The binder covers a surface of strands and loops on a cupin domain-containing protein from Actinomycetes. The strands present aliphatic and aromatic side chains, while the loops carry several prolines and glutamates. An 87-residue helical minibinder meets this surface mainly through its second, third and fourth helices.

Target sequence: MSESAPATAQQDGYRVVDTSETAGGLSTIGKDRFVPVNRVPDGRGLARLWEADGVLFGPAPDSSVESPLFPTAAGVRFWTVTVPPEAPGTPLPAEFHSTETLDVGIVLSGRIVLEMEDGTSTELSAGQAFAQQGTPHNWRNPHTEDAVIAVVMMGWDR

Starting binder sequence: MTLEELKKEGEKIMDELEEVRKKNGKVTDEDKEKYFAKFIKLIEKEKKKNRKNPKKSRKITEIADKIMRENQDLLGPYYYILFHYFN

Folding the sequences together gives this model.
């Protein structure tokens, strides 16, 4: 496995190691993958580290673009999310969004602001965590560096 | 609107982007951004209307996800940006 590569899009990503069982039922290391960040030109990015839409032992993601972004009611998704700095003169309207999921996560780098409909907000920095319980919310990055969060989304059946 | 009407409207937006590809031989990042913005405006309007109906809101999310996934060739990484609008 290469330690590094020339400056390319694939250096922007994550090593992901999963576990599995052998035919004889012993635990083992499964796949060892590099998952690149998918970015749009404005710097927003996502990396899908894991997905499942059932109980255990779902297939590892394999760059399939056919899998839904959002989990089913019994499903999970494990993402990193890159939120670039807000551009001067490109205002981000306060639009509150929700998914039918429980999202738990932690800030990996940078700082990000979580805004709620009642006007309250809080800033999270690297090492700080959140539990977003399907409520309308807005994420903002009014700072000068990318914010990166790791999040596990869990669906629910309602 | 009904879920079927929403699906038809969302698909129409992607068909319009396909026509841009046919006319110009390619789609630019500006084209992708424009049509993605139209699509998101449609979906957000319907999710807001159904905010207190979680089963229908989930179906709207599923419809949006499916339409975007089926049009990845046109949208490229903009398919993934749907996540940022709902997270």
């Amino acid at each position: 496995m290469s330690e590094s590569a020339p400056a390319t899009a694939q250096q922007d990503g994550y090593r992901v190691v999963d576990t599995s069982e052998t035919a004889g039922g012993l635990s083992t290391i499964g796949k060892d993958r590099f998952v690149p960040v998918n970015r749009v030109p404005d710097g927003r990015g996502l990396a899908r580290l894991w997905e499942a839409d059932g109980v255990l032992f779902g297939p590892a993601p394999d760059s399939s673009v056919e899998s839904p972004l959002f989990p089913t009611a019994a499903g999970v998704r494990f993402w990193t999310v890159t939120v670039p700095p807000e551009a001067p003169g490109t205002p981000l309207p306060a639009e509150f969004h929700s998914t039918e999921t429980l999202d738990v996560g932690i800030v990996l780098s940078g700082r990000i602001v979580l805004e709620m409909e009642d006007g309250t907000s809080t800033e999270l920095s690297a090492g700080q965590a959140f539990a977003q319980q399907g409520t309308p919310h807005n994420w903002r990055n009014p700072h000068t560096e990318d914010a990166v969060i790791a999040v596990v989304m869990m669906g629910w059946d309602r | 609107m009904t879920l079927e009407e929403l699906k038809k409207e969302g698909e129409k937006i992607m068909d319009e982007l396909e026509e841009v590809r046919k006319k110009n031989g390619k789609v630019t990042d500006e084209d992708k951004e424009k049509y993605f913005a139209k699509f998101i405006k449609l979906i957000e309007k319907e999710k807001k209307k159904n905010r207190k109906n979680p089963k229908k809101s989930r179906k709207i999310t599923e419809i949006a996800d499916k339409i975007m996934r089926e049009n990845q060739d046109l949208l490229g990484p903009y398919y993934y940006i749907l996540f940022h609008y709902f997270n």

All structures and changes in binding described here are computed predictions, and none has been checked by measurement. Each mutant is built on the working design, the best so far, and compared with it.

What happens when the binder takes lysine 48 to valine in helix 2 and serine 57 to alanine in helix 3?

Prediction: Computed binding is about the same, and the starting design stays. Val48 rests against target Glu95 where lysine forms a salt bridge, and Ala57 gives up the hydrogen bond to target Glu100. Neither polar contact appears essential.

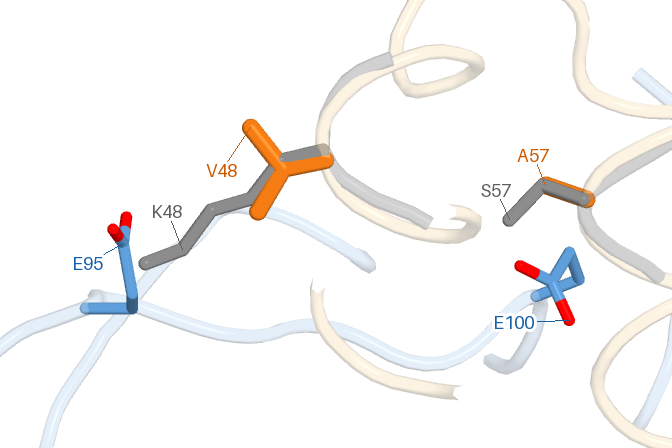
Lysine 48 to valine and serine 57 to alanine, with old side chains gray, new ones orange, and target Glu95 and Glu100 blue. Only one of the repeated predictions is pictured each time, with dashes for its possible hydrogen bonds; the text counts only contacts that most of the models share.

How does tyrosine 78 to tryptophan, in helix 4, fare?

Prediction: The mutant comes out level and is set aside. Tyrosine lies against target Val40 and Pro41, whereas the larger ring keeps only Pro41. Binder Arg69 also loses its hydrogen bond to the backbone of target Glu66.

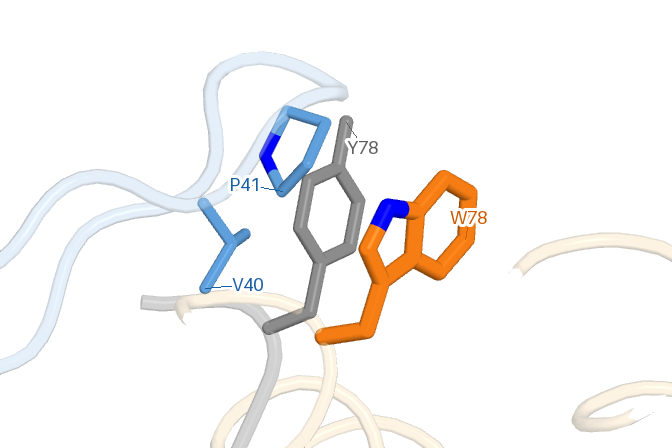
Tyrosine 78 to tryptophan, beside target Val40 and Pro41.

What follows from pairing leucine 82 to phenylalanine with phenylalanine 83 to tyrosine in helix 4?

Prediction: Predicted affinity is essentially unchanged, so neither is kept. Position 82 lets go of target Leu69 and Phe70. Position 83 retains target Phe70 but leaves the hydrophobic strand residues Leu46, Trp79, Val81 and Met153. The contacts do not explain why so much lost packing costs so little.

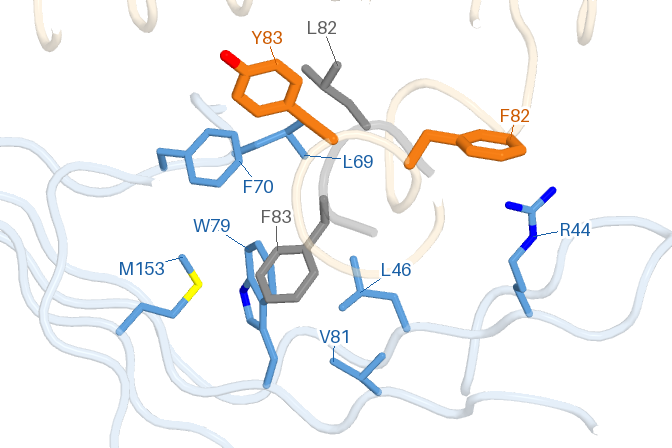
Leucine 82 to phenylalanine and phenylalanine 83 to tyrosine, with target Leu46, Leu69, Phe70, Trp79, Val81 and Met153.

What does histidine 84 to phenylalanine do in the same helix?

Prediction: Computed binding goes up, and Phe84 enters the working design. The new ring forfeits histidine's hydrogen bond to the backbone of target Gly45, but still meets target Arg44 and Leu46 and now reaches Val81. A nonpolar ring probably suits this largely hydrophobic patch better.

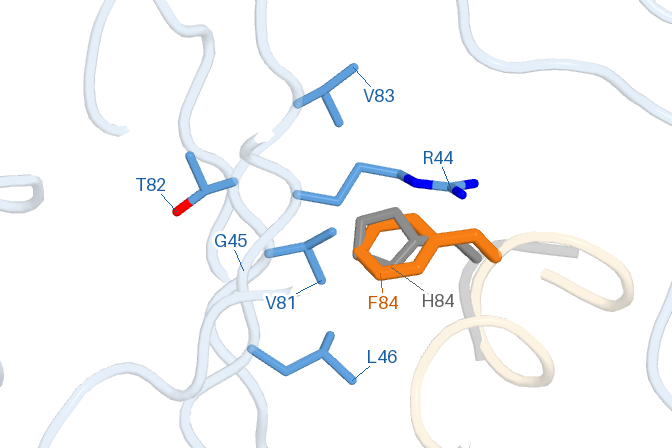
Histidine 84 to phenylalanine, among target Arg44, Gly45, Leu46 and Val81.

How does helix 4 respond to isoleucine 81 to arginine?

Prediction: The predicted effect is neutral, and isoleucine stays. Arginine keeps the contact with target Val40, but packing against target Arg44 gives way to a close approach of like charges. New contacts from binder Tyr79, Phe84 and Tyr85 may offset the repulsion.

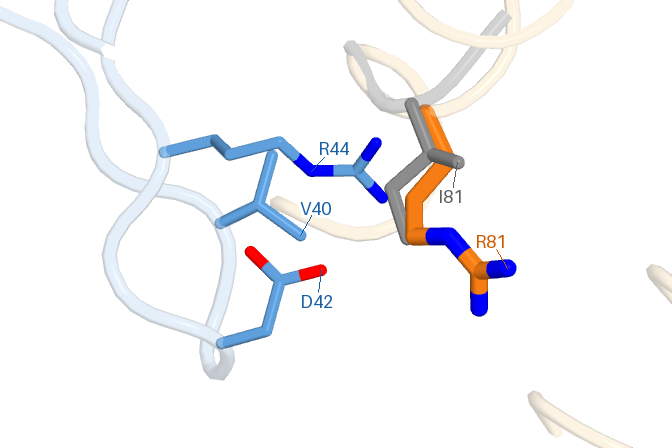
Isoleucine 81 to arginine, near target Val40, Asp42 and Arg44.

What comes of glutamate 44 to lysine, a charge reversal in helix 2?

Prediction: The mutant roughly ties by the score and is not adopted. A hydrogen bond to target His97 is exchanged for a salt bridge with target Glu95. Binder Lys48 loses its own bridge to that glutamate, so one lysine seems merely to replace the other.

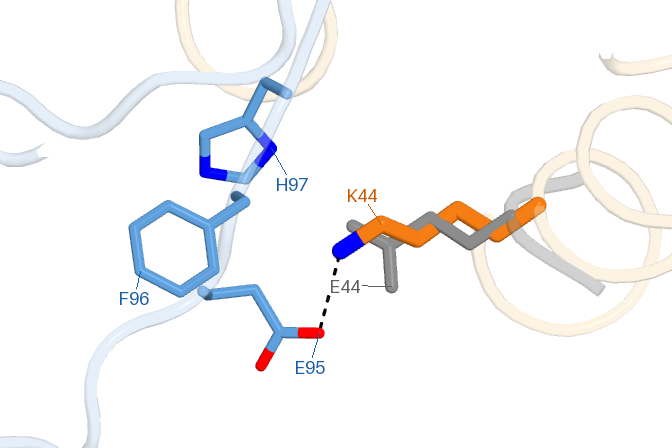
Glutamate 44 to lysine, with target Glu95, Phe96 and His97.

How do glutamine 72 to arginine in helix 3 and isoleucine 81 to leucine in helix 4 perform together?

Prediction: The pair comes out ahead in the prediction, and both are carried forward. Glutamine only grazes target Glu66, while arginine lies against it and forms a salt bridge. Leu81 holds target Val40 but loses Arg44. The new charge pair is a plausible cause, though neither substitution is tested alone.

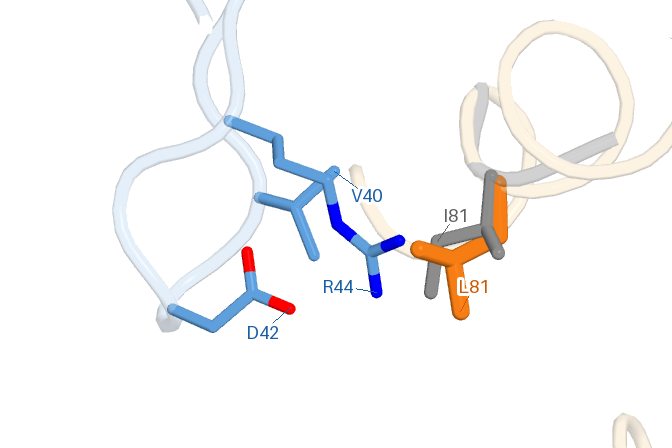
Isoleucine 81 to leucine, near target Val40, Asp42 and Arg44.

What is the effect of arginine 72 to lysine?

Prediction: Computed binding holds steady, and Arg72 remains. Lysine preserves both the packing and the salt bridge with target Glu66, suggesting that either positive side chain serves here.

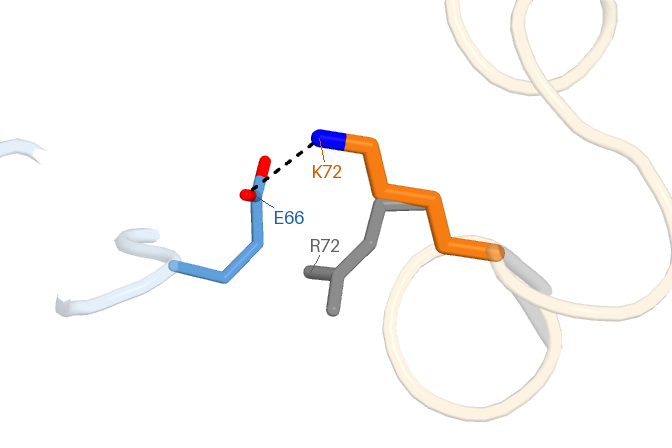
Arginine 72 to lysine, beside target Glu66.

What happens with arginine 69 to tyrosine in helix 3 plus phenylalanine 86 to histidine in helix 4?

Prediction: Predicted affinity is lower, and both are dropped. Tyr69 keeps target Glu66 and Ser67 and hydrogen-bonds to the Glu66 backbone, but loses Pro68. His86 still touches target Phe70, while the packing and backbone hydrogen bond with target Thr99 disappear. Either substitution could be responsible.

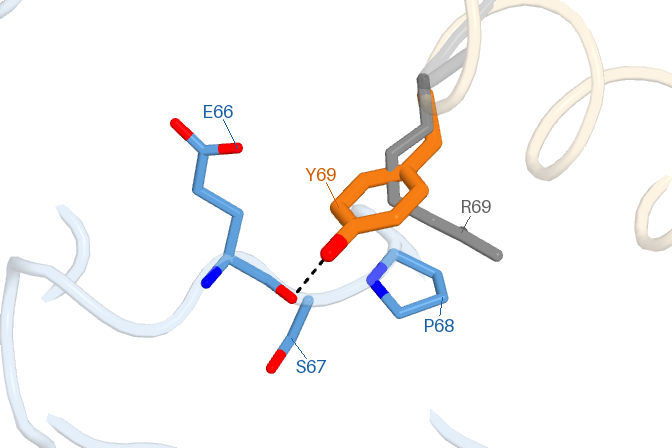
Arginine 69 to tyrosine, along target Glu66, Ser67 and Pro68.

Where does a helix 4 mutant with tyrosine 79 to valine and phenylalanine 83 to arginine stand?

Prediction: It is inferior by the score and is discarded. The short Val79 hardly reaches target Leu69, which tyrosine contacts. Arg83 loses target Val81 and sits among Leu46, Trp79 and Met153. Placing a charge in such nonpolar surroundings is probably costly, although the two effects cannot be separated.

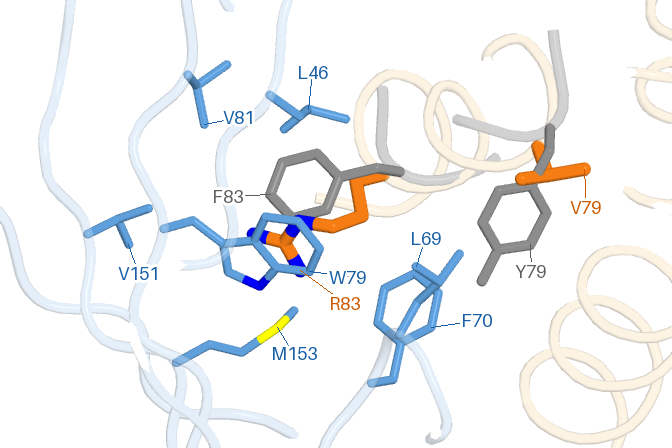
Tyrosine 79 to valine and phenylalanine 83 to arginine, with target Leu46, Leu69, Trp79, Val81 and Met153.

What about leucine 82 to valine with phenylalanine 86 to leucine, also in helix 4?

Prediction: Predicted affinity is higher, and both join the working design. Val82 largely withdraws from target Leu69 and Phe70, as Leu86 does from target Phe70 and Thr99, losing the backbone hydrogen bond. Meanwhile binder Arg58, Leu81 and Tyr85 gain contacts with target Ala73, Arg44 and Leu92, respectively. Smaller side chains may let the rest of the interface settle closer, but the credit belongs to the pair.

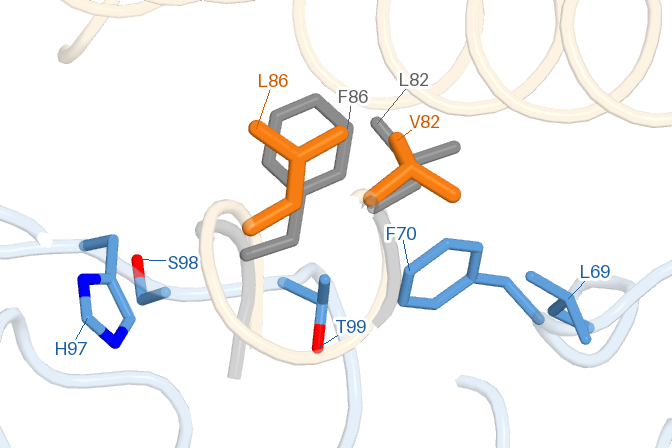
Leucine 82 to valine and phenylalanine 86 to leucine, with target Leu69, Phe70, His97, Ser98 and Thr99.

What does aspartate 65 to serine do in helix 3?

Prediction: Computed binding goes down sharply, so aspartate stays. Asp65 fits against target Pro68, Leu69 and Phe70 and hydrogen-bonds to the backbone of the latter two. Serine keeps only a contact with Phe70. A carboxylate is well suited to accepting bonds from neighboring backbone amides, and the shorter hydroxyl apparently cannot stand in.

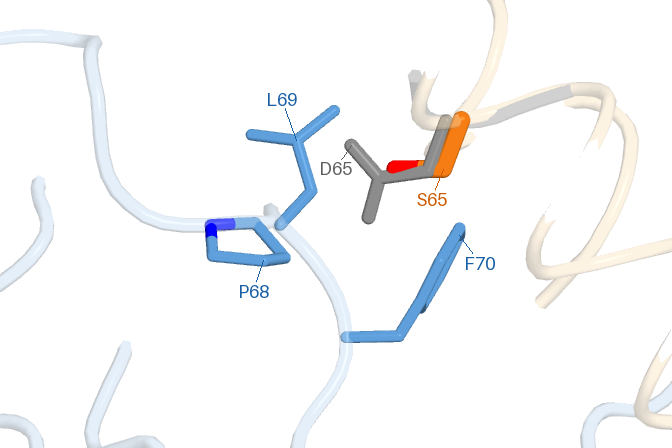
Aspartate 65 to serine, against target Pro68, Leu69 and Phe70.

How does aspartate 65 to arginine fare alongside tyrosine 78 to arginine?

Prediction: The mutant comes out far behind in the prediction and is rejected. It cannot be placed reliably on the target, so its contacts are unknown. Removing the aspartate's backbone bonds is a likely cause, given the serine result, but losing tyrosine's contact with target Val40 and Pro41 may contribute.

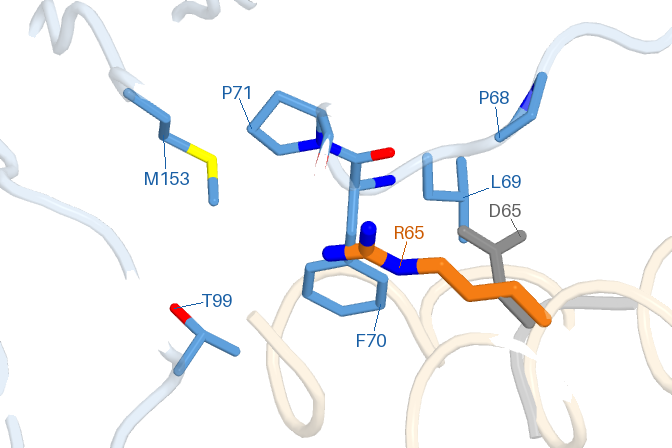
Aspartate 65 to arginine, with the mutant laid onto the earlier design's pose near target Pro68, Leu69, Phe70 and Pro71.

What results from arginine 51 to valine, in the loop before helix 3, with proline 54 to arginine in that helix?

Prediction: The predicted effect is negative, and neither is kept. Val51 loses the salt bridge with target Glu117 and only brushes Pro136. Arg54 adds a contact with target Glu100, but puts a positive charge beside target Arg158, where proline rests uncharged. Both electrostatic changes could hurt.

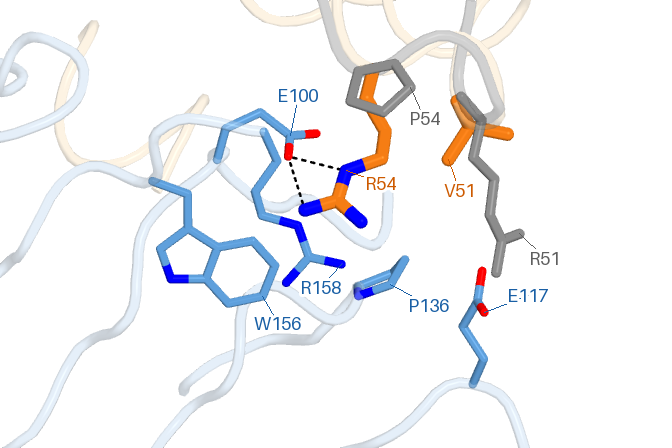
Arginine 51 to valine and proline 54 to arginine, with target Glu100, Glu117, Pro136 and Arg158.

What does arginine 51 to isoleucine do on its own?

Prediction: Computed binding goes down, and Arg51 is retained. Isoleucine leans on target Pro136, but this nonpolar contact apparently does not repay the lost salt bridge with target Glu117. The same loss may account for part of the preceding result.

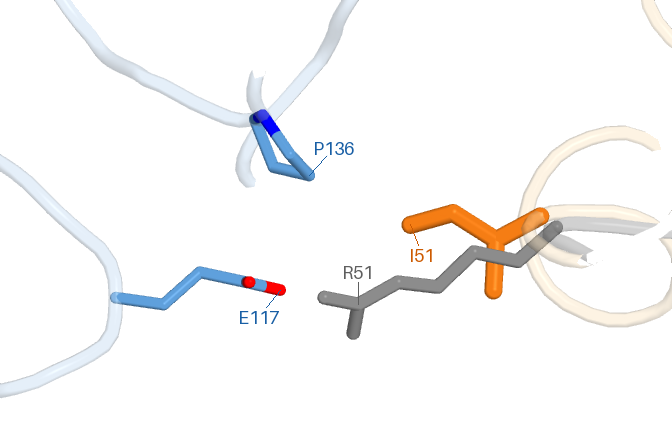
Arginine 51 to isoleucine, near target Glu117 and Pro136.

How do tyrosine 78 to asparagine and phenylalanine 83 to leucine act together in helix 4?

Prediction: Predicted affinity is much lower, and the working design stands. Asn78 scarcely meets target Val40 and Pro41. Leu83 stays on the target's hydrophobic patch but trades Val81 for Leu69, and binder Phe84 and Tyr85 lose some packing. Removing two rings probably leaves these surfaces less well covered, with each one's share unknown.

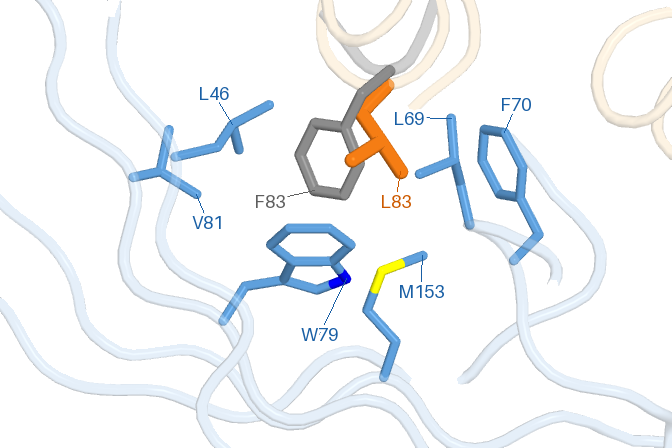
Phenylalanine 83 to leucine, among target Leu46, Leu69, Phe70, Trp79, Val81 and Met153.

What happens when arginine 58 to isoleucine in helix 3 accompanies phenylalanine 83 to arginine?

Prediction: The mutant is far inferior by the score and is not kept. Ile58 still touches target Glu100, but loses Ala73 and the hydrogen bonds to the backbones of target Glu100 and Trp156. Arg83 loses target Phe70 and Val81 and again brings charge into the hydrophobic patch. The drop exceeds that of the earlier Arg83 mutant, which hints at a role for Arg58 without isolating it.

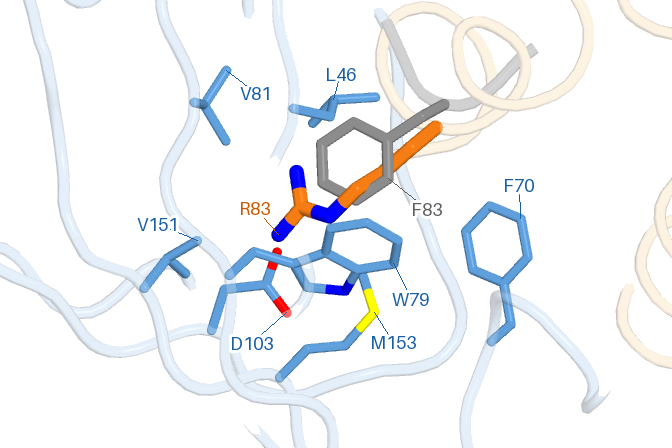
Phenylalanine 83 to arginine, among target Leu46, Phe70, Trp79, Val81 and Met153.

The best design overall carries glutamine 72 to arginine, isoleucine 81 to leucine, leucine 82 to valine, histidine 84 to phenylalanine and phenylalanine 86 to leucine. It comes out far ahead of the start in the prediction, and its interface is modelled with confidence.

Final binder sequence: MTLEELKKEGEKIMDELEEVRKKNGKVTDEDKEKYFAKFIKLIEKEKKKNRKNPKKSRKITEIADKIMRENRDLLGPYYYLVFFYLN

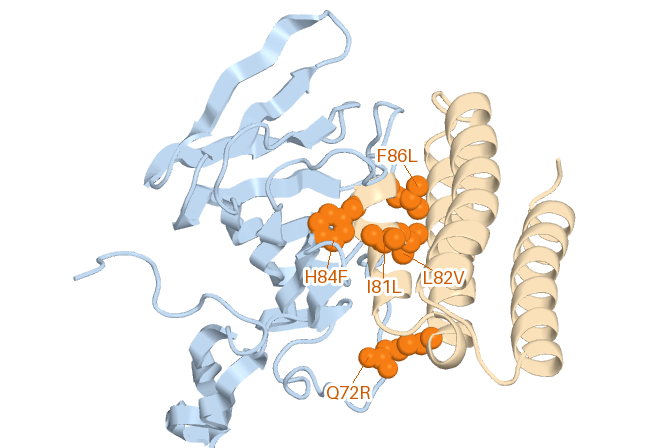
The whole final complex, with the target pale blue, the binder pale orange and side chains that differ from the start as orange spheres.

Against this target, the predictions favor a binder whose helix 4 lays aromatic rings on the nonpolar surface. Binder Phe84, facing target Leu46 and Val81, has the most direct support. Rings also seem preferred at binder positions 78 and 83: mutants with Trp78 or Tyr83 hold level, while those lacking either ring fall behind, though always with a second substitution. Bulk is not favored everywhere, since the smaller Val82 and Leu86 do better as a pair.

Among the binder's polar residues, the predictions favor Asp65 to grip the backbone of target Leu69 and Phe70, and Arg51 to pair with target Glu117. With less certainty, they support Arg58 for its backbone hydrogen bonds and arginine or lysine at position 72, opposite target Glu66. Binder positions 44, 48, 57 and 81 tolerate the alternatives tried. The changes to avoid are replacing Asp65, making position 51 hydrophobic and, probably, putting a charge at position 83.